# Fitting a minibinder to an archaeal PAS domain

The site on this archaeal PAS domain-containing protein poses two chemical problems at once. A helix and the adjoining strands expose hydrophobic side chains that a partner can bury, but around them lie charged residues and backbone groups that give up their water reluctantly. A binder has to cover the greasy middle while offering the polar rim something in return.

Target sequence: MAKQESKTQHEELIKGVYEQLKEVLEESKQAIYIYYDDTHKICNQRFASLLGYKSVEEWSAVNKPFTEAFVNDESQEILVTTYRNAMEDKIGSDIEVSWKKKTGESVRTKVIMVPISHNGELLALHFISKI

Starting minibinder, 68 residues: MTPEQRRRFDAALARIRDAGGMPADVVDDLGDAMETVAENLPGFTAERAVEMLEQLAAHLEEKRRRRQ

This is the structural model for those sequences.
Amino acid sequence: MAKQESKTQHEELIKGVYEQLKEVLEESKQAIYIYYDDTHKICNQRFASLLGYKSVEEWSAVNKPFTEAFVNDESQEILVTTYRNAMEDKIGSDIEVSWKKKTGESVRTKVIMVPISHNGELLALHFISKI
Amino acid sequence: MTPEQRRRFDAALARIRDAGGMPADVVDDLGDAMETVAENLPGFTAERAVEMLEQLAAHLEEKRRRRQ
């Protein structure tokens, strides 16, 4: 019971962020995902569909390391480096990422990465658009 | 959002558009989404949203200068 409190707190964190941002996720014209860690992430349906997943739940349930699961080799370093710098500097960034779809196909997009905070925790909000 | 924050927000979006790295309709949607995030996520204030757009604008302007 007690040793699972941090996992439960992270699950509550992502649920709380989802509840607060549900309208953004549902109504934005961009694909969006929010990342806390490889097992606590959420997206809108546009992003799930962009990568060939049937649902947000299917995409969120993928527990592999994020870059291994979703990002082509050529974009992995830029995404990780950009993420680290955005979390440290708390600034918005833009990059291009080549994504690995569930089908094995690739799609290349622009990504705007925005650090956000909720309940004292830092998360990364991403806005995704076709090039 | 206060009137001064609104001015800074709009000016930052204009700078982002002028930097030329993003289509105008994508910048408009980003602005709408950022405003909504600031309205709905208490830990992400309007002042913070303005600051982030200003920093993003500066970042894109720097990237443009490096390409020249």
């Amino acid at each position: 019971m007690a040793k699972q409190e941090s996992k439960t707190q992270h699950e509550e964190l992502i649920k709380g962020v989802y509840e607060q941002l549900k309208e953004v996720l549902e109504e934005s014209k961009q694909a969006i995902y929010i990342y806390y860690d490889d097992t606590h992430k959420i997206c809108n349906q546009r992003f799930a569909s962009l990568l060939g997943y049937k649902s947000v739940e299917e995409w969120s349930a993928v527990n592999k390391p994020f870059t291994e699961a979703f990002v082509n080799d050529e974009s992995q370093e830029i995404l990780v480096t950009t993420y680290r710098n955005a979390m440290e500097d708390k600034i918005g960034s833009d990059i291009e990422v080549s994504w690995k779809k569930k089908t094995g196909e690739s799609v290349r997009t622009k990504v705007i990465m925005v650090p956000i905070s909720h309940n004292g925790e830092l998360l990364a909000l991403h806005f995704i658009s076709k090039i | 959002m206060t009137p001064e924050q609104r001015r800074r927000f709009d000016a930052a979006l204009a700078r982002i558009r002028d930097a030329g790295g993003m289509p105008a309709d994508v910048v408009d949607d980003l602005g709408d989404a950022m405003e909504t995030v600031a309205e709905n996520l208490p830990g992400f204030t309007a002042e913070r949203a303005v600051e982030m757009l200003e920093q993003l604008a500066a970042h894109l302007e720097e990237k443009r200068r490096r390409r020249q």

The structures are computed, and every verdict on binding is a prediction drawn from a modelled interface, with nothing measured. Each round mutates the template, meaning the best design so far. Mutations are always in the binder, and the residues they contact are the target's.

## Round 1: Positions 40, 41, 60 and 63

The mutations are asparagine 40 to histidine, leucine 41 to alanine, leucine 60 to arginine and lysine 63 to leucine. Asn40 rests on target Gln20, while Leu41, in the loop after helix 2, nestles among Gln20, Leu21, Ile116 and His118. On helix 3, Leu60 touches target Asp94 and Lys63 forms a salt bridge with it.

Computed binding goes down, and the template stays. The variant has no reliable pose. Shortening Leu41 plausibly empties a hydrophobic niche, though the other mutations may share the blame.

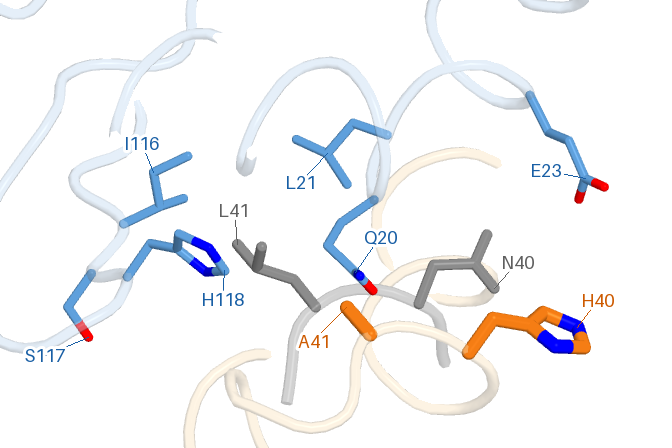
Leucine 41 to alanine and asparagine 40 to histidine, overlaid on the template's pose near target Gln20, Leu21, Ile116 and His118, with old side chains gray, new ones orange and target residues blue. Throughout, dashed lines are the polar contacts of just the one model drawn; the text counts only contacts that most of the models share.

## Round 2: Position 43

Glycine 43 to aspartate changes a loop residue whose backbone hydrogen-bonds to target Ser117.

The mutation is predicted to strengthen binding and enters the template. Asp43 lies against Ser117 and hydrogen-bonds to the backbone of target Asn119 and Gly120. A carboxylate is a natural partner for a loop's exposed amides, which may explain the gain, although binder His59 also picks up a hydrogen bond to the backbone of target Asp94.

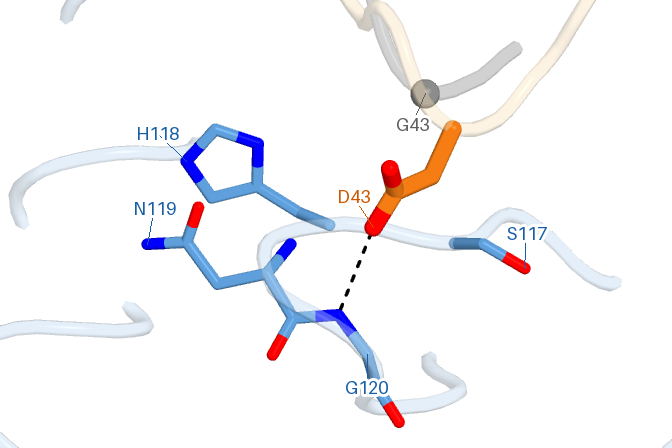
Glycine 43 to aspartate, beside target Ser117, His118, Asn119 and Gly120.

## Round 3: Positions 26 and 63

Valine 26 to threonine comes with lysine 63 to asparagine. Val26, on helix 2, touches target Gln30, and Lys63 engages both the charge and the backbone of target Asp94.

Computed binding holds level, so the template is kept. Thr26, similar in shape to valine, still meets Gln30, while Asn63 only grazes Asp94. The salt bridge seems to be worth little, as is common for ion pairs competing with water.

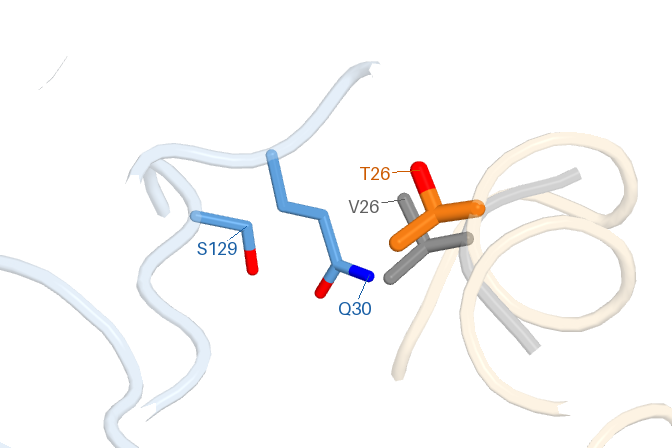
Valine 26 to threonine, with target Gln30 and Ser129.

## Round 4: Positions 21, 29, 48 and 60

This round combines glycine 21 to proline, aspartate 29 to glutamate, arginine 48 to lysine and leucine 60 to tyrosine. Gly21 brushes target Lys110, and Asp29, on helix 2, hydrogen-bonds to target Ser28, Gln30 and the Lys29 backbone. Arg48 bonds to the backbone of target Lys90, and Leu60 touches Asp94.

The variant underperforms in silico and is dropped. Glu29 merely rests on Gln30, Lys48 finds no lasting partner and Pro21 skims Asp94, although Tyr60 gains a hydrogen bond to that aspartate. Glutamate keeps the charge but probably overshoots the target loop, making it one likely contributor.

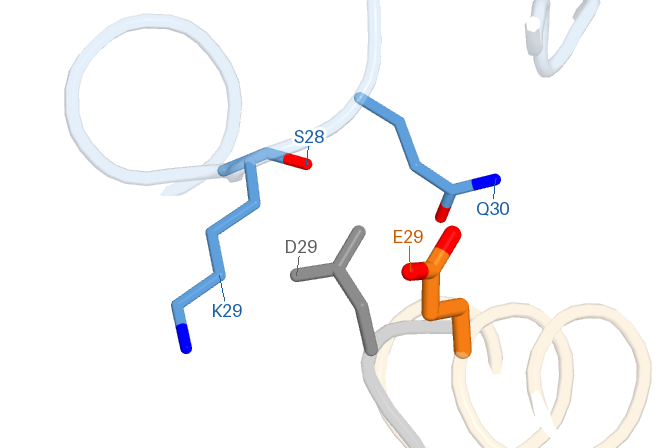
Aspartate 29 to glutamate, facing target Ser28, Lys29 and Gln30.

## Round 5: Positions 55 and 56

Helix 3 takes glutamine 55 to valine and leucine 56 to alanine. The old side chains lie on target Ile91 and Ile112, respectively.

Predicted binding is about the same, and neither mutation is kept. Val55 and Ala56 hardly reach the target, but binder Met34 and Val37 gain contacts with target Phe127 and Leu125. Packing along helix 2 may make up for what helix 3 gives away.

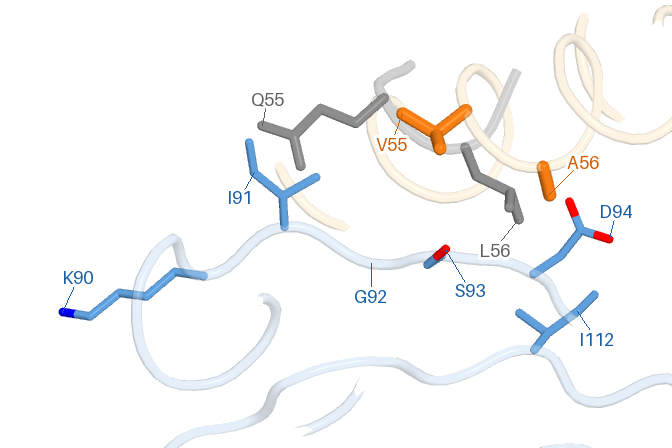
Leucine 56 to alanine and glutamine 55 to valine, near target Ile91, Gly92, Asp94 and Ile112.

## Round 6: Positions 33 and 37

Alanine 33 to glutamine and valine 37 to leucine enlarge two helix 2 residues that sit on target Phe127 and Leu21, respectively.

Together they are predicted to weaken binding, and the template stands. No convincing complex emerges, so the cause is uncertain. Glutamine may push a polar amide into a hydrophobic patch, or leucine may crowd it.

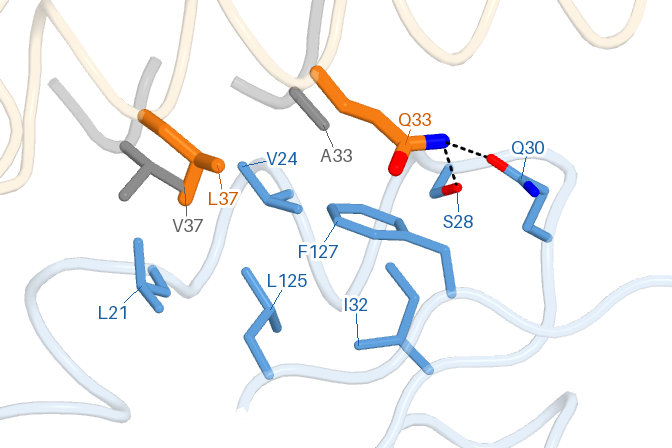
Alanine 33 to glutamine and valine 37 to leucine, with target Leu21, Val24, Leu125 and Phe127.

## Round 7: Position 44

The sole mutation is phenylalanine 44 to isoleucine, at a loop position that leans on target Ile116.

Computed binding goes down, so Phe44 stays. The variant cannot be placed with confidence, but hydrophobicity alone appears insufficient here. A flat ring probably covers the strand, or supports the binder's loop, in a way that a branched chain cannot.

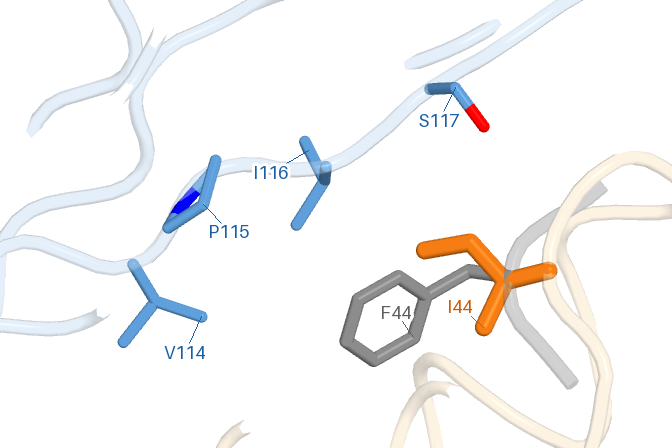
Phenylalanine 44 to isoleucine, beside target Val114, Pro115, Ile116 and Ser117.

## Round 8: Positions 40 and 60

Asparagine 40 to lysine is paired with leucine 60 to tyrosine. Asn40 touches target Gln20 and hydrogen-bonds to its backbone, while Leu60 rests on target Asp94.

Computed binding goes up sharply, and this variant becomes the template. Lys40 lies along Gln20, and Tyr60 hydrogen-bonds to Asp94. Elsewhere, the binder's Gly21 backbone bonds to target Lys110, and Arg48 forms a salt bridge with target Asp89. Lysine may suit the negative charge of nearby target Glu23, but no salt bridge to it appears here, and the contacts do not settle which mutation matters more.

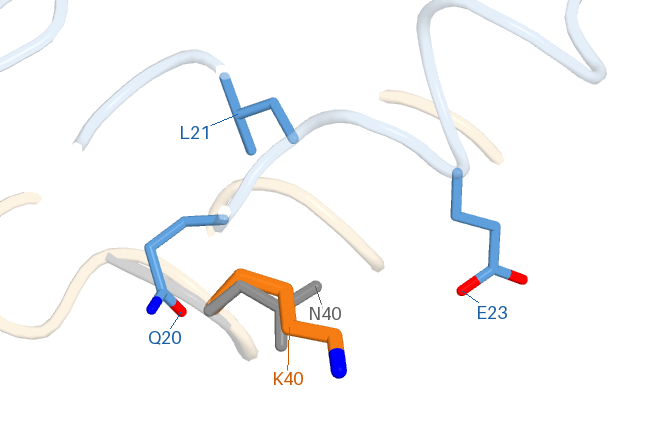
Asparagine 40 to lysine, with target Gln20, Leu21 and Glu23.

## Round 9: Positions 29, 37, 43 and 44

Here the mutations are aspartate 29 to threonine, valine 37 to methionine, aspartate 43 to tyrosine and phenylalanine 44 to leucine. The aspartates hydrogen-bond to the target loops around Ser28 and Asn119. Val37 touches target Leu21, and Phe44 covers Val114 and Ile116.

The set is predicted to diminish binding severely and is discarded. There is no dependable pose to inspect, but disturbing both polar attachments and the packing between them is probably more than the interface can absorb.

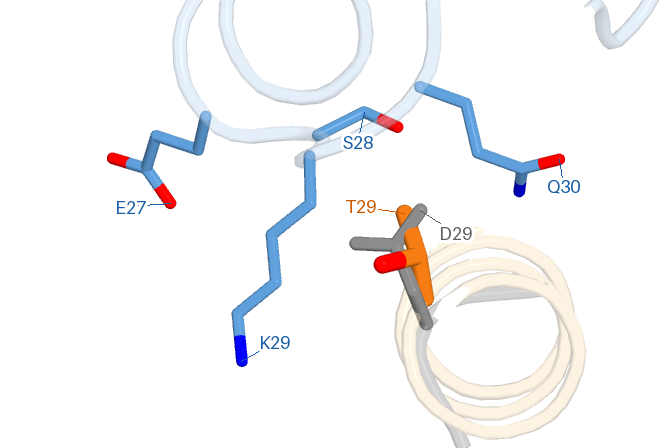
Aspartate 29 to threonine, overlaid on the template's pose near target Ser28, Lys29 and Gln30.

## Round 10: Positions 33 and 60

Alanine 33 to leucine accompanies tyrosine 60 to leucine. Ala33 touches target Phe127, and Tyr60 hydrogen-bonds to target Asp94.

The variant ties with the template in silico and is not adopted. Leu33 reaches target Val24, Ile32, Leu125 and Phe127, but binder Asp29 loses its bonds to Ser28 and Lys29, and Leu60 simply rests on Asp94. Extra packing may offset the lost hydrogen bonds. Since leucine fits at 33, bulk there is unlikely to explain round 6 alone.

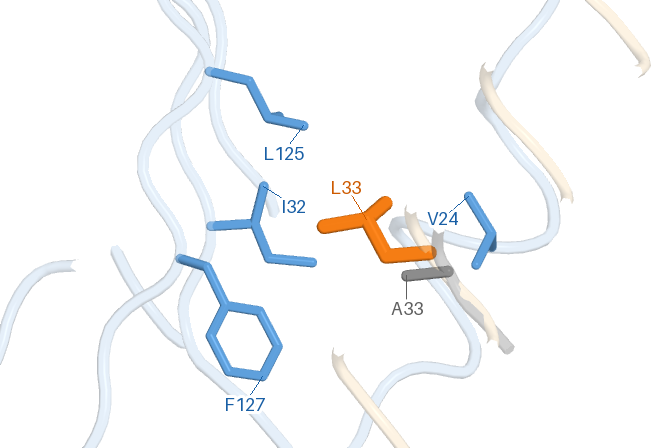
Alanine 33 to leucine, among target Val24, Ile32, Leu125 and Phe127.

## Round 11: Position 56

Leucine 56 to isoleucine moves the branch point of a side chain that contacts target Ser93 and Ile112.

There is no real change in computed binding, and Leu56 remains. Ile56 keeps Ile112 and meets target Gly92. Taken with the alanine in round 5, this suggests a position fairly indifferent to shape.

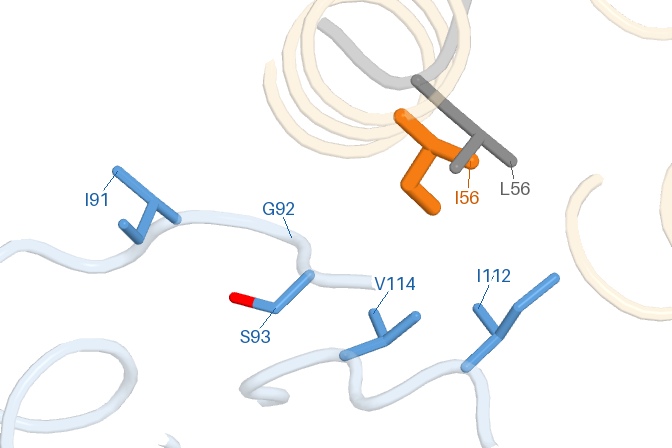
Leucine 56 to isoleucine, near target Gly92, Ser93 and Ile112.

## Round 12: Positions 34, 52, 55 and 60

This variant carries methionine 34 to isoleucine, methionine 52 to glutamine, glutamine 55 to alanine and tyrosine 60 to leucine. Met34 touches target Val114, Met52 lies on Ile91 and Pro115, Gln55 also meets Ile91, and Tyr60 bonds to Asp94.

It outperforms the template in silico and replaces it. Ile34 spans target Val114 and Phe127. Gln52 keeps methionine's packing partners, adds Val114 and hydrogen-bonds to the backbone of target Lys90 and Gly92. Ala55 still reaches Ile91, whereas Leu60 makes only glancing contact. An amide that satisfies exposed backbone without sacrificing packing is an attractive explanation, though Gln52 is not tested alone.

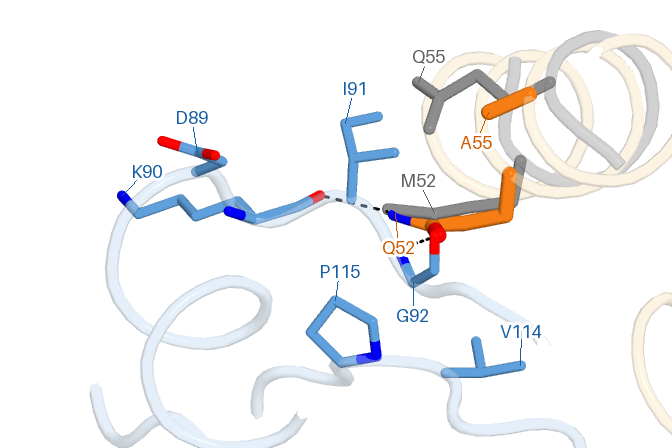
Methionine 52 to glutamine and glutamine 55 to alanine, with target Lys90, Ile91, Gly92, Val114 and Pro115.

## Round 13: Positions 43 and 63

Aspartate 43 to glycine is combined with lysine 63 to leucine. Asp43 bonds to the backbone of target Asn119 and Gly120, and Lys63 pairs with target Asp94.

Computed binding scarcely moves, leaving the template in place. Both new residues nearly lose touch with the target, while binder Leu30 gains target Ile112 and Val37 gains Val24 and Leu125. That packing may compensate, so the advantage of Asp43 in round 2 seems to depend on context.

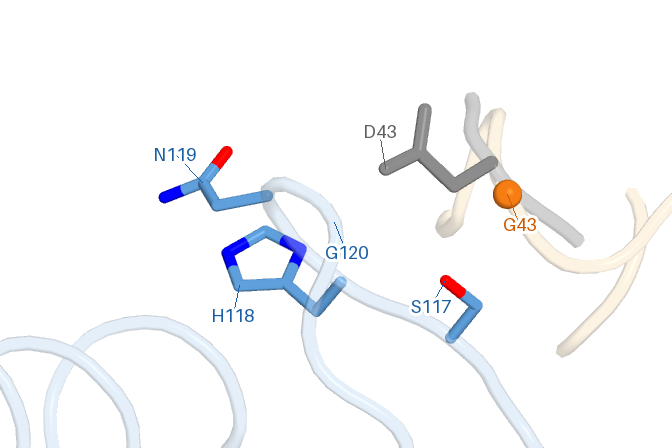
Aspartate 43 to glycine, beside target Ser117, His118, Asn119 and Gly120.

## Round 14: Positions 29 and 43

Aspartate 29 to tryptophan and aspartate 43 to tyrosine bring in aromatic rings. Asp29 hydrogen-bonds to target Ser28, Lys29 and Gln30, and Asp43 to target Asn119 and Gly120.

Computed binding goes down steeply, and both aspartates are retained. No trustworthy pose is found. The rings presumably cannot replace the carboxylates' hydrogen bonds and may be too bulky beside these loops.

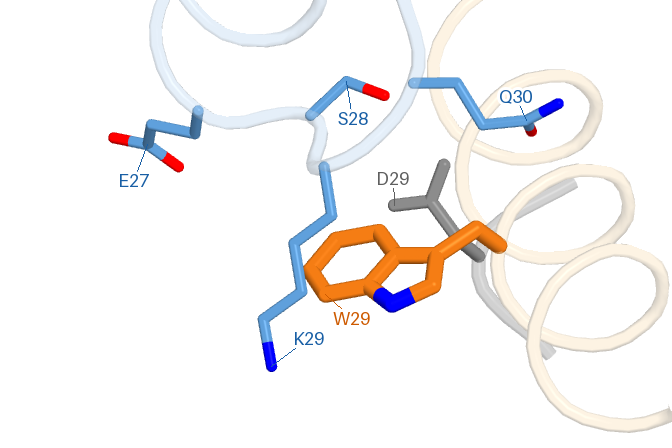
Aspartate 29 to tryptophan, with target Glu27, Ser28, Lys29 and Gln30.

## Round 15: Positions 29, 37, 48 and 59

The mutations are aspartate 29 to alanine, valine 37 to leucine, arginine 48 to glutamine and histidine 59 to arginine. Asp29 holds the target's Ser28 loop and Val37 touches Leu21, while Arg48 and His59 hydrogen-bond to target Lys90 and Asp94, respectively.

The combination is predicted to weaken binding greatly and is set aside. The binder shifts: Ala29 meets target Phe127, Leu37 adds Ile116, Gln48 disengages, and Arg59 turns to a salt bridge with Asp89. Binder Ile34, Thr36 and Leu41 all lose hydrophobic contacts, which suggests that the original polar bonds help keep the central packing in register.

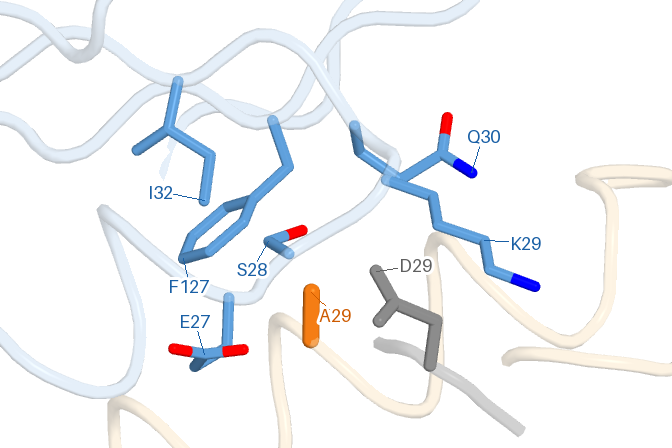
Aspartate 29 to alanine, near target Ser28, Lys29, Gln30 and Phe127.

## Round 16: Positions 30 and 51

Leucine 30 to valine comes with glutamate 51 to phenylalanine. Leu30 rests on target Phe127, and Glu51, on helix 3, just brushes target Ile91.

Predicted binding is essentially unchanged, as is the template. Val30 touches target Ile112 and Phe127, Phe51 settles on Ile91, and binder Lys40 gains a salt bridge to target Glu23. Asp29, however, loses its bonds to Ser28 and Lys29, so gains and losses may cancel.

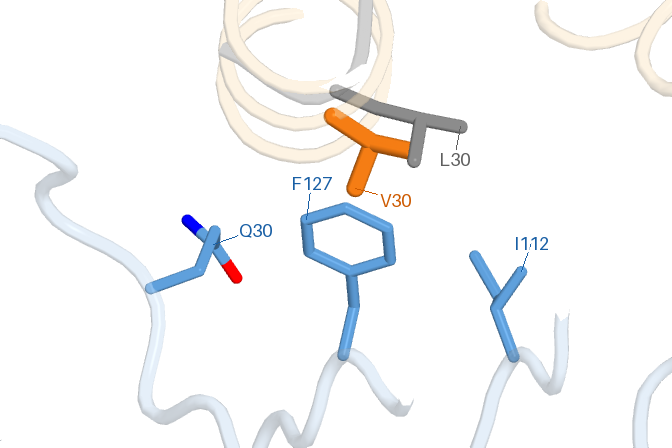
Leucine 30 to valine, with target Gln30, Ile112 and Phe127.

## Round 17: Positions 22, 26, 43 and 59

This round makes methionine 22 to glutamate, valine 26 to leucine, aspartate 43 to lysine and histidine 59 to lysine. Met22, in a loop, lies on target Lys110 and Ile112, and Val26 on Gln30. Asp43 bonds to the target's Asn119 loop, and His59 to Asp94.

The variant underperforms by a wide margin in silico and is not kept. Glu22 pairs with target Lys110 but approaches the like charge of Asp94, while Leu26 adds Ile112. Neither lysine keeps its predecessor's hydrogen bonds, and binder Gln52 loses packing on Ile91 and Val114. Repulsion and lost contacts together probably outweigh the new salt bridge.

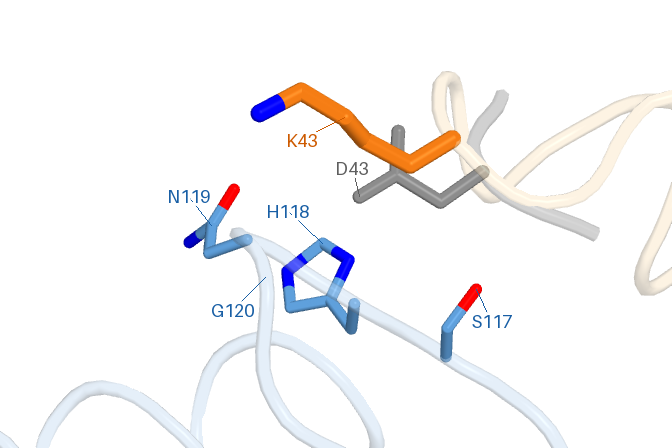
Aspartate 43 to lysine, beside target Ser117, His118, Asn119 and Gly120.

## What this target wants

The best design is the template from round 12, predicted to bind far better than the start. It carries methionine 34 to isoleucine, asparagine 40 to lysine, glycine 43 to aspartate, methionine 52 to glutamine and glutamine 55 to alanine.

Final sequence: MTPEQRRRFDAALARIRDAGGMPADVVDDLGDAIETVAEKLPDFTAERAVEQLEALAAHLEEKRRRRQ

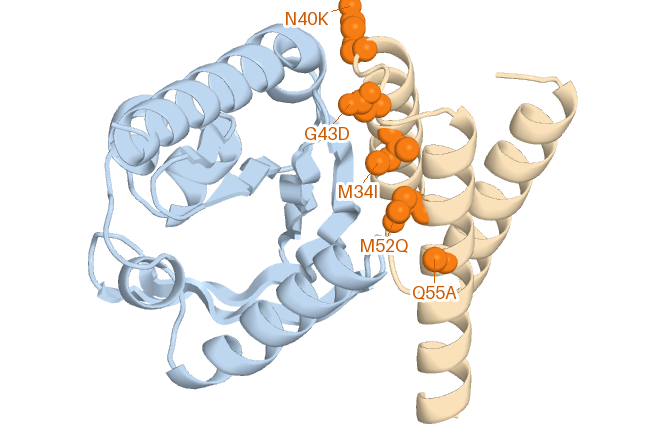
The final complex, with the target pale blue, the binder pale orange and side chains that differ from the start as orange spheres.

The predictions favor a hydrophobic face at binder positions 30, 33, 34, 37, 41 and 44, covering target Leu21, Val114, Ile116 and Phe127. Phenylalanine at 44 has the most direct support. Valine at 37 and leucine at 41 look worth keeping, though their replacements come only alongside other mutations.

Around the rim, the predictions favor side chains that hydrogen-bond to the target's backbone: Asp29 to the Ser28 loop, Asp43 to Asn119 and Gly120, Arg48 and Gln52 around Lys90, and His59 to Asp94. Every variant replacing Asp29 has weaker computed binding, although none changes it alone. Lys40 also appears useful, since it arrives with the largest predicted gain and its companion, Tyr60, is later given up without a net loss.

Binder positions 55, 56, 60 and 63 look more forgiving. The predictions argue against polar groups in the hydrophobic center, longer side chains at 37, and bulky or positive replacements for the aspartates at 29 and 43. Extra packing brings little computed benefit when it costs Asp29 its hydrogen bonds.